# A minibinder for a bacterial OmpA-like domain

The binder covers a surface where a helix lies beside an exposed strand edge, with a proline-rich loop nearby. The target is a bacterial OmpA-like domain-containing protein, and the binder is a 67-residue miniprotein.

Target sequence: MIADKAVRIILTGDLLFDIGKIELKPIAKKKLKEITKIIKQTPYMVNVIGHTDNIPVHSTIFPTNWELSVIRACVVARFFIEEMGIPAKKFYLSGHSYFQPVKSNDTAKNRAANRRVEIIITRERPYGTPISPENPPGSSYNRGLGLSSDNSGSLS

Starting binder: MTLTERVLLALKAAKKAAKKLKKPGEITFAPLDDGDIPAYFVDEDGVRYIYFRVENGEAIYRYAEYL

The predicted pose of the binder on its target:
């Protein structure tokens, strides 16, 4: 397998944010500035991936762990783009809600480990994403044929 | 509109589409630029492309394909 070596950096939610907040802590900004140096030294893509624990969120701002995971990733990506001046086109942003735990969600310590943002610096695009939005995968899709909802993977 | 606001609008549209699939997965937003933000959903059955653009406060559906 010709797998590019990826740099994986894991920052816990407790390092990044105070409880119940999405504003980056000063210590988090210091760490992200160090990571910026790595990103700027390579032509590689950067995937910022948000994760939560399995405790349901019931906030107006974050109705589910999907929003929480995505907004945490977004806050980190915005620091790189807006404060550090890295071009936005270098970034993918992903959210997994609670579906990719690193530990079982059975203890508070494990849940704290699951609450994290991963920063992956790699030449590879996330699996399954289109290469170019100007040529979306659906440009060849037969919208005018009256196709059924049968999405067997050969027709879509 | 801020990047965060545009991403949250795209997420809302992607969750609506993903609800029909009823599967755990990952949602990806790429590339992040100053215009539209395509959103893509990948689940345990393979690669799926649910492509949206965010215009005037709405996520505009463009395409879905299953692999």
């Amino acid at each position: 397998m010709i797998a590019d070596k990826a740099v994986r950096i894991i920052l816990t939610g407790d390092l990044l944010f105070d409880i119940g907040k999405i504003e980056l802590k000063p210590i988090a900004k210091k760490k992200l500035k160090e990571i910026t140096k790595i990103i700027k030294q390579t032509p590689y893509m950067v995937n910022v991936i948000g994760h939560t624990d399995n405790i349901p969120v019931h906030s107006t701002i974050f109705p589910t762990n999907w929003e929480l995971s995505v907004i945490r990733a977004c806050v980190v990506a915005r620091f790189f783009i807006e404060e550090m001046g890295i071009p936005a086109k270098k970034f993918y942003l992903s959210g997994h809600s609670y579906f990719q735990p690193v530990k079982s969600n059975d203890t508070a310590k494990n849940r704290a480990a699951n609450r994290r943002v991963e920063i992956i610096i790699t030449r590879e695009r996330p699996y399954g994403t289109p290469i170019s939005p100007e040529n979306p995968p659906g440009s060849s899709y037969n919208r005018g044929l009256g196709l059924s909802s049968d999405n067997s993977g050969s027709l879509s | 509109m801020t990047l965060t606001e545009r991403v949250l609008l795209a997420l809302k549209a992607a969750k609506k589409a993903a609800k029909k699939l009823k599967k755990p997965g990952e949602i990806t937003f790429a590339p992040l630029d100053d215009g539209d933000i395509p959103a893509y959903f990948v689940d345990e059955d393979g690669v799926r492309y649910i492509y949206f653009r965010v215009e005037n406060g709405e996520a505009i559906y463009r395409y879905a394909e299953y692999l």

At the outset, the binder's helix lies along the target's helix from E67 to R78, and its first strand pairs with target L93 and G95. Every structure and binding effect here comes from prediction, not from experiment. Each candidate is compared with the incumbent, the best design so far, and all replacements are in the binder.

## The first strand and its neighbors

What happens with V7->L, F29->R and R62->N? Binding is predicted to be impaired, and no reliable pose emerges. Binder F29 normally rests on target V70 and L93, a nonpolar patch probably ill-suited to arginine, though the other replacements may contribute.

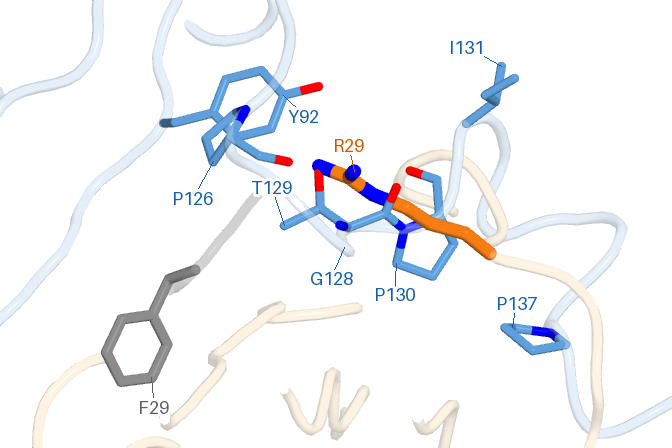
F29->R, overlaid on the earlier pose near target Y92, P126 and P130, with the old side chain gray, the new one orange and target residues blue. Throughout, dashed lines are the polar contacts of just the one model drawn; the text counts only contacts that most of the models share.

How do E26->Q and Y66->I fare? Predicted binding is essentially unchanged. Glutamine keeps the hydrogen bond to target H96 but lets go of S94, suggesting that glutamate's charge is dispensable here. Binder position 66 makes no lasting contact either way.

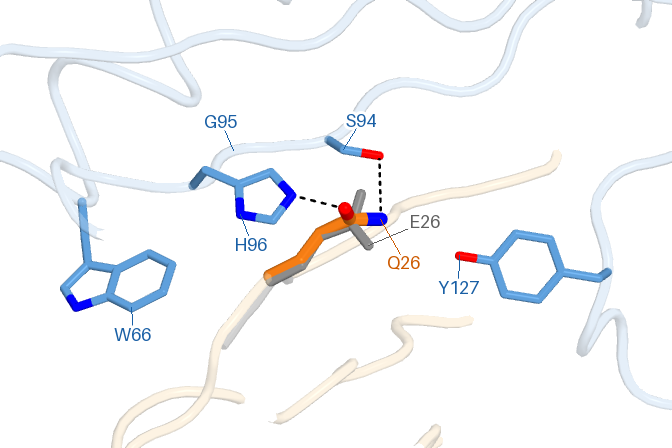
E26->Q beside target S94, H96 and Y127.

What about L11->A, F29->L and L32->F? The set is predicted to impair binding, leaving the pose uncertain. Shrinking two side chains that meet target V70 may leave a gap, while phenylalanine may crowd target A88, F91 and L93.

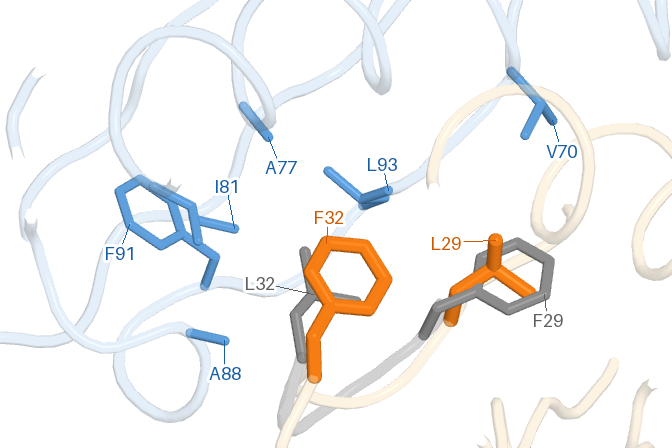
L32->F and F29->L near target V70, A88, F91 and L93.

Do E26->L, Y66->L and L67->Q matter? They leave predicted binding about level. Binder L26 trades hydrogen bonds for packing against target H96 and Y127, and binder L66 reaches target P137. Nonpolar contact may offset the lost bonds.

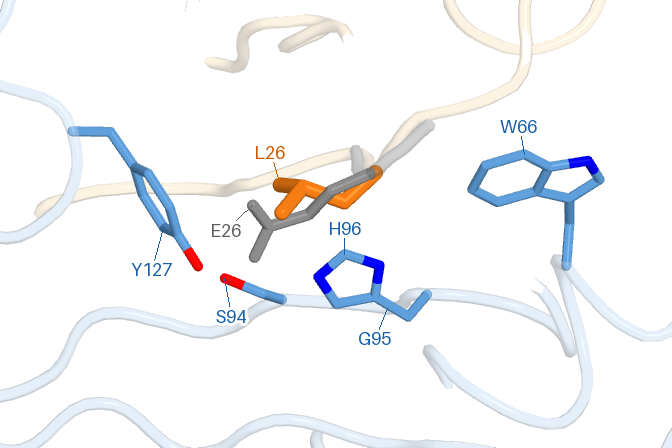
E26->L beside target S94, H96 and Y127.

And E26->D with R53->T? These are predicted to impair binding, with no dependable pose. Aspartate may be too short to reach target S94 and H96, yet too polar to pack as leucine does. Binder R53 has no regular target contact, but its replacement could affect the fold.

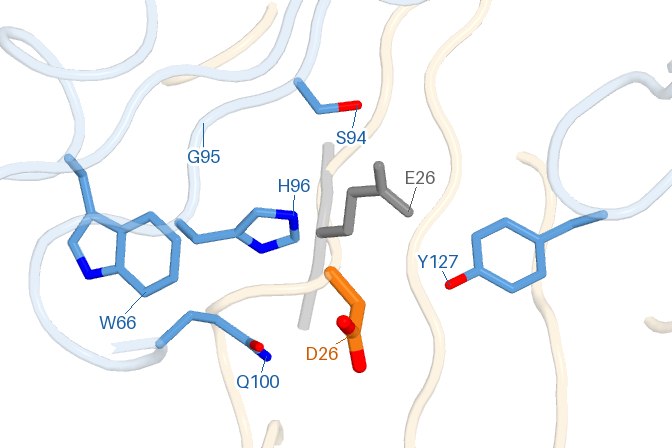
E26->D beside target S94, H96 and Y127.

## The sheet and the proline-rich loop

What follows from G25->T, Y40->W and Y51->L? This candidate is predicted to improve binding and becomes the incumbent. Binder T25 gains packing on target F99 and a backbone hydrogen bond to H96. As the pose shifts, binder position 40 moves from target P130 to Y92 and Y127, aromatic partners that plausibly suit tryptophan's broad ring. Binder L51 stays off the target.

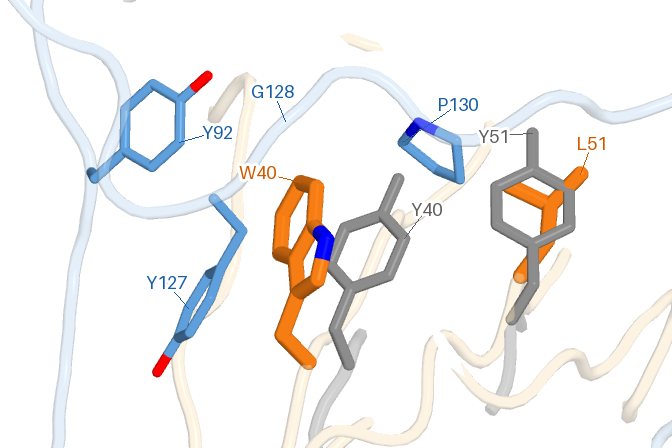
Y40->W and Y51->L near target Y92, Y127 and P130, with the old binder overlaid on the new pose.

What do A30->K, D36->Y and F41->L bring? They are predicted to improve binding greatly, and all are carried forward. Where alanine only touches target Y92, lysine also packs against F91 and hydrogen-bonds to the backbone of K89 and F91. Binder Y36 adds contact with target P133, while L41 adds none. Both new anchors may help, as prolines often pair well with aromatic rings.

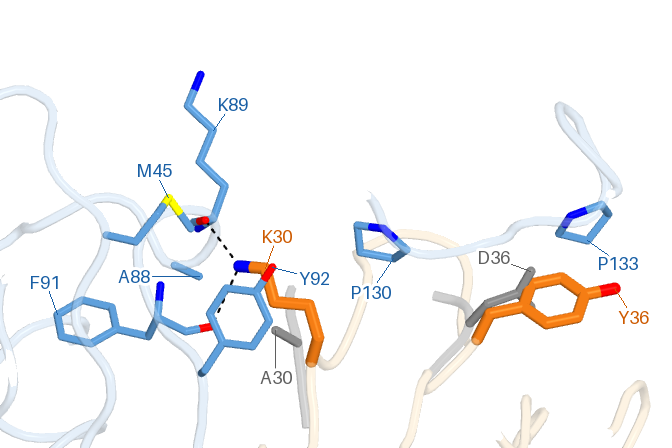
A30->K and D36->Y near target K89, F91, Y92 and P133.

Where do I27->H, P38->S and Y49->Q lead? The model predicts impaired binding. Binder H27 still meets target W66, and Q49 still meets I131, while S38 exchanges packing on P130 for a hydrogen bond to the I131 backbone. These polar side chains may cover nonpolar surfaces less well.

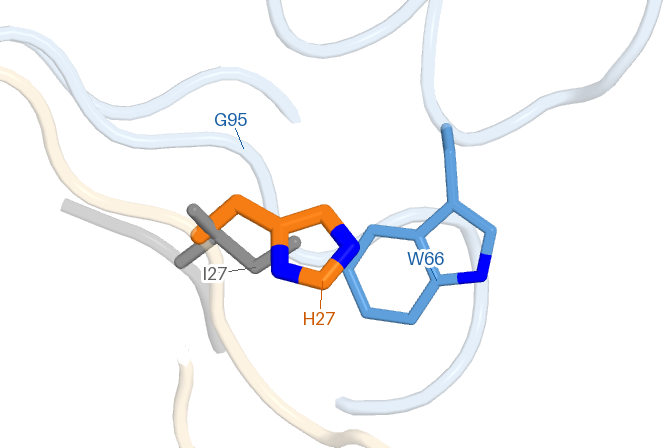
I27->H beside target W66 and G95.

What is the effect of E26->M and Y63->L? Together they are predicted to impair binding. Methionine retains contact with target H96 but lacks the hydrogen bond that glutamate now makes to Y127, and binder L63 loses target P137. Since leucine at 26 is tolerated earlier, the missing tyrosine ring may matter more.

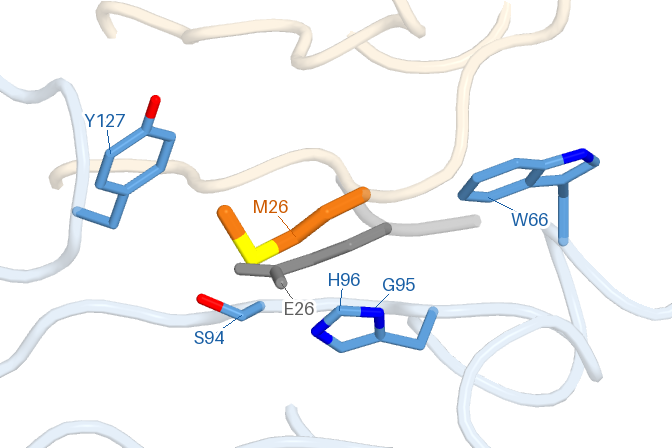
E26->M beside target H96 and Y127.

How about Y49->W and I60->Y? A large impairment of binding is predicted. Tryptophan sits against target Y127 and P130, abandoning tyrosine's packing and hydrogen bond at I131. Binder Y60 reaches target Y141 and R143 in a shifted pose, apparently without compensating.

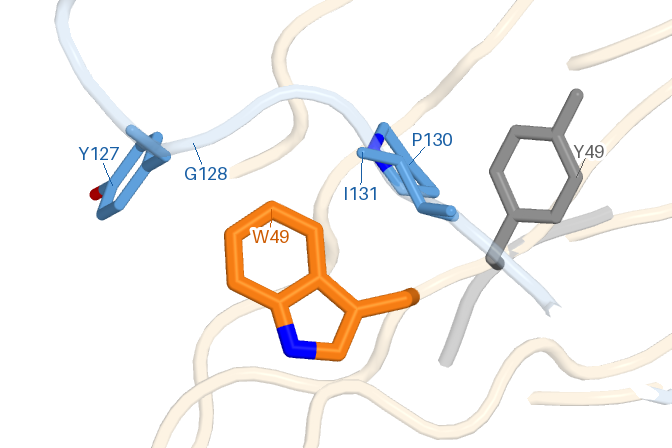
Y49->W near target Y127, P130 and I131.

## The helix and the sheet beside it

What comes of T2->N and K15->F? The pair is predicted to improve binding, giving a new incumbent. Binder position 2 stays against target R78. Position 15 gives up a hydrogen bond to target T64 and a salt bridge to E67 to pack on W66. Aromatic contact may be worth more than those polar links, which compete with water.

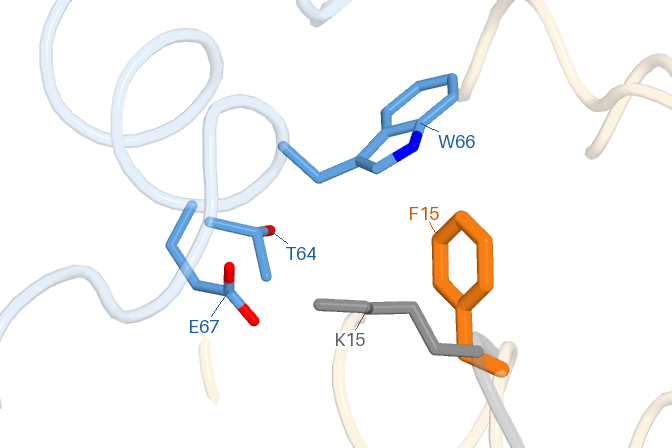
K15->F near target T64, W66 and E67.

What if N2->Q, A17->L and V42->I come together? They are predicted to impair binding severely. Binder Q2 hydrogen-bonds to target R78 and I42 packs on Y127, while L17 meets target L147 without alanine's backbone bond to S148. The pose shifts and contacts with target F99 and I131 are lost, which may outweigh the gains.

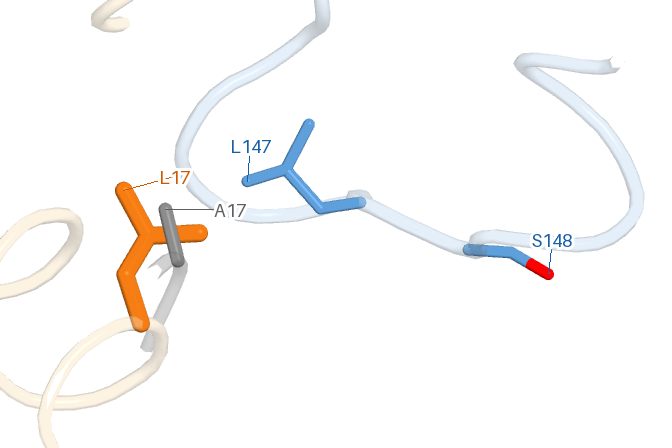
A17->L near target L147 and S148.

How does the binder respond to L8->V, L11->I and A59->L? Predicted binding is impaired. Binder V8 keeps target I71 but loses E67, I11 retains E67 and V70, and L59 has no stable contact. Valine and isoleucine branch close to the backbone and may suit this helix less than leucine does.

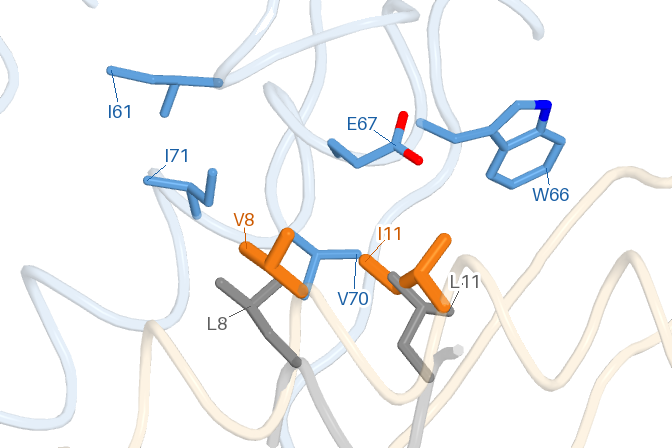
L11->I and L8->V against target E67, V70 and I71.

What do I27->L, Y61->E and L67->Y do? This combination is predicted to impair binding. Binder L27 preserves contacts with target W66 and G95, and Y67 only grazes Y127. Binder E61 loses tyrosine's hold on the target's tail, including N142, L147 and L155. The contacts do not establish which replacement is responsible.

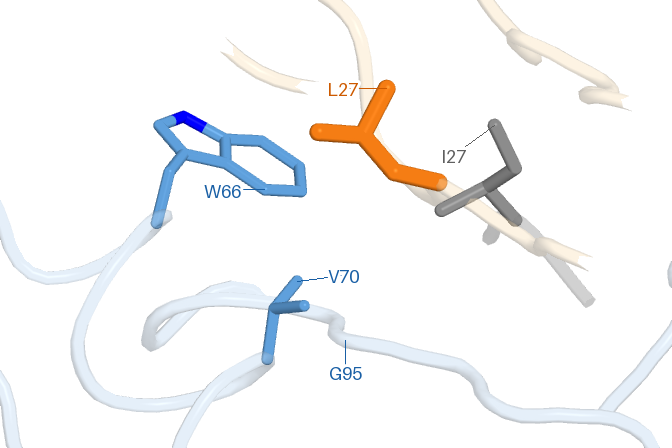
I27->L near target W66, V70 and G95.

And F15->V, E26->A and K30->P? The prediction is sharply impaired binding, with no settled pose. Smaller side chains probably weaken contact with target W66, H96 and Y127, and proline cannot supply lysine's hydrogen bonds to the target backbone at K89 and F91.

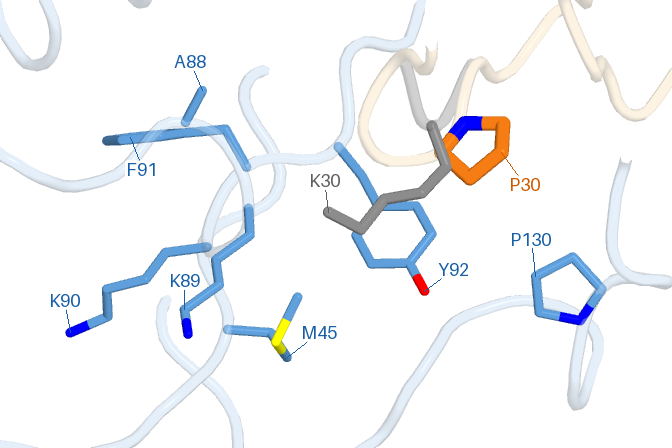
K30->P near target K89, F91 and Y92.

What results from T4->S and Y61->K? The candidate is predicted to improve binding and takes over as the incumbent. Serine keeps the hydrogen bond to target R78 but stops packing on C74. Like glutamate before it, lysine at binder position 61 releases the target's tail, so that hold seems dispensable. The contacts leave the gain unexplained.

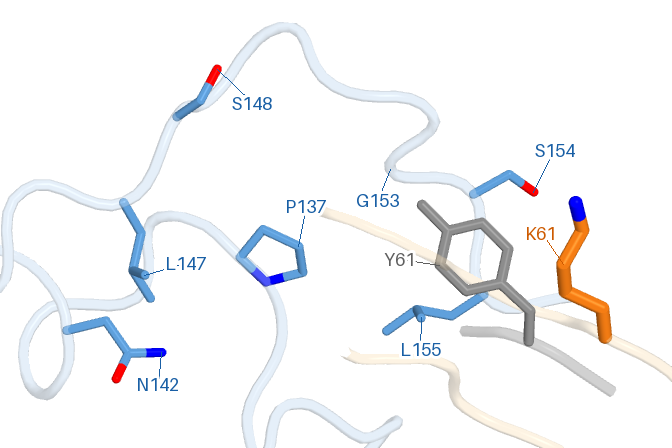
Y61->K near target N142, L147 and L155.

How do L11->W and I27->V play out? They are predicted to impair binding greatly. Binder W11 gains target W66 and a hydrogen bond to E67 but loses V70, while V27 still meets W66 and G95. Tryptophan may be too bulky for leucine's place between the helices.

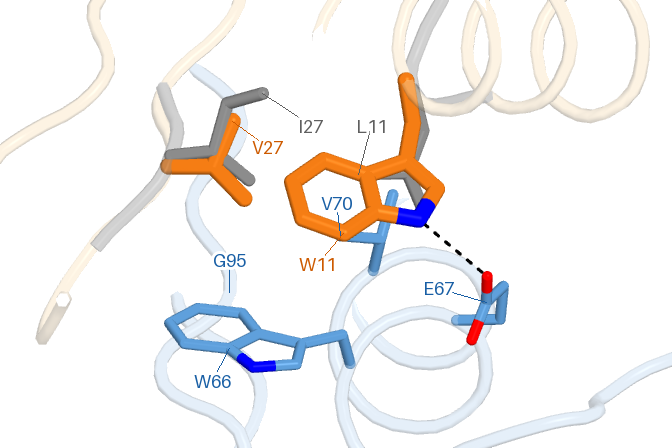
I27->V and L11->W near target W66, E67, V70 and G95.

What about V7->I, F29->L and K30->A? Here the model predicts a steep impairment of binding. Binder I7 stays on target C74, but L29 packs on L93 instead of V70, and A30 keeps only Y92, losing lysine's hydrogen bonds. Loosening two adjacent anchors is a plausible cause.

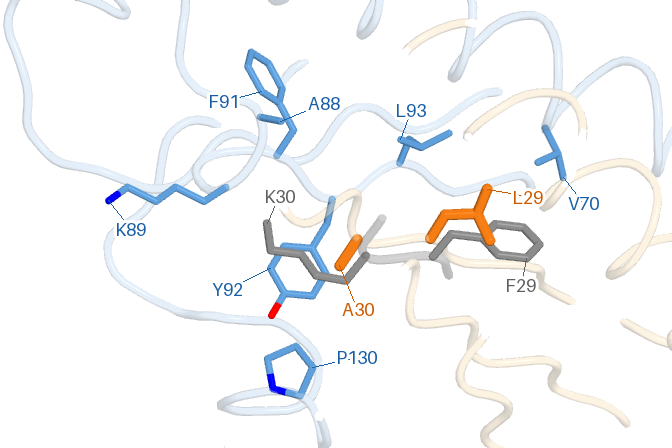
K30->A and F29->L near target V70, K89, F91, Y92 and L93.

## What the target wants

The best design is the incumbent formed by T4->S and Y61->K. Its modelled interface is confident, and it is predicted to bind far better than the start.

Final binder: MNLSERVLLALKAAFKAAKKLKKPTEITFKPLDDGYIPAWLVDEDGVRYILFRVENGEAIKRYAEYL

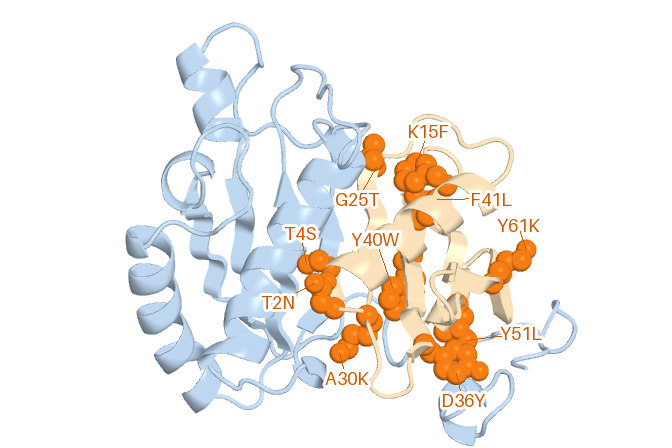
The final complex, with the target pale blue, the binder pale orange and side chains that differ from the start as orange spheres.

Because replacements come in groups, each individual preference is an inference. The predictions favor strand pairing with target L93 and G95, with binder I27 against target W66 and F29 against V70. On the binder's helix, they favor leucines at 8 and 11, an aromatic ring at 15 facing target W66, and a small hydroxyl side chain at 4 for target R78.

Around that core, they favor binder T25 against target F99 and a long hydrogen-bond donor, K30, reaching the backbone of target K89 and F91. Aromatic binder residues W40, Y36, Y49 and Y63 cover target Y92, Y127 and the proline-rich loop, helped by binder P38. Binder position 26 is more permissive, accepting glutamine or leucine in the starting design.

The predictions argue against shortening binder residues 26, 29 or 30, resizing L11, replacing I27 or Y49, and putting charge at 29. Extra contact with the target's tail brings no consistent predicted benefit.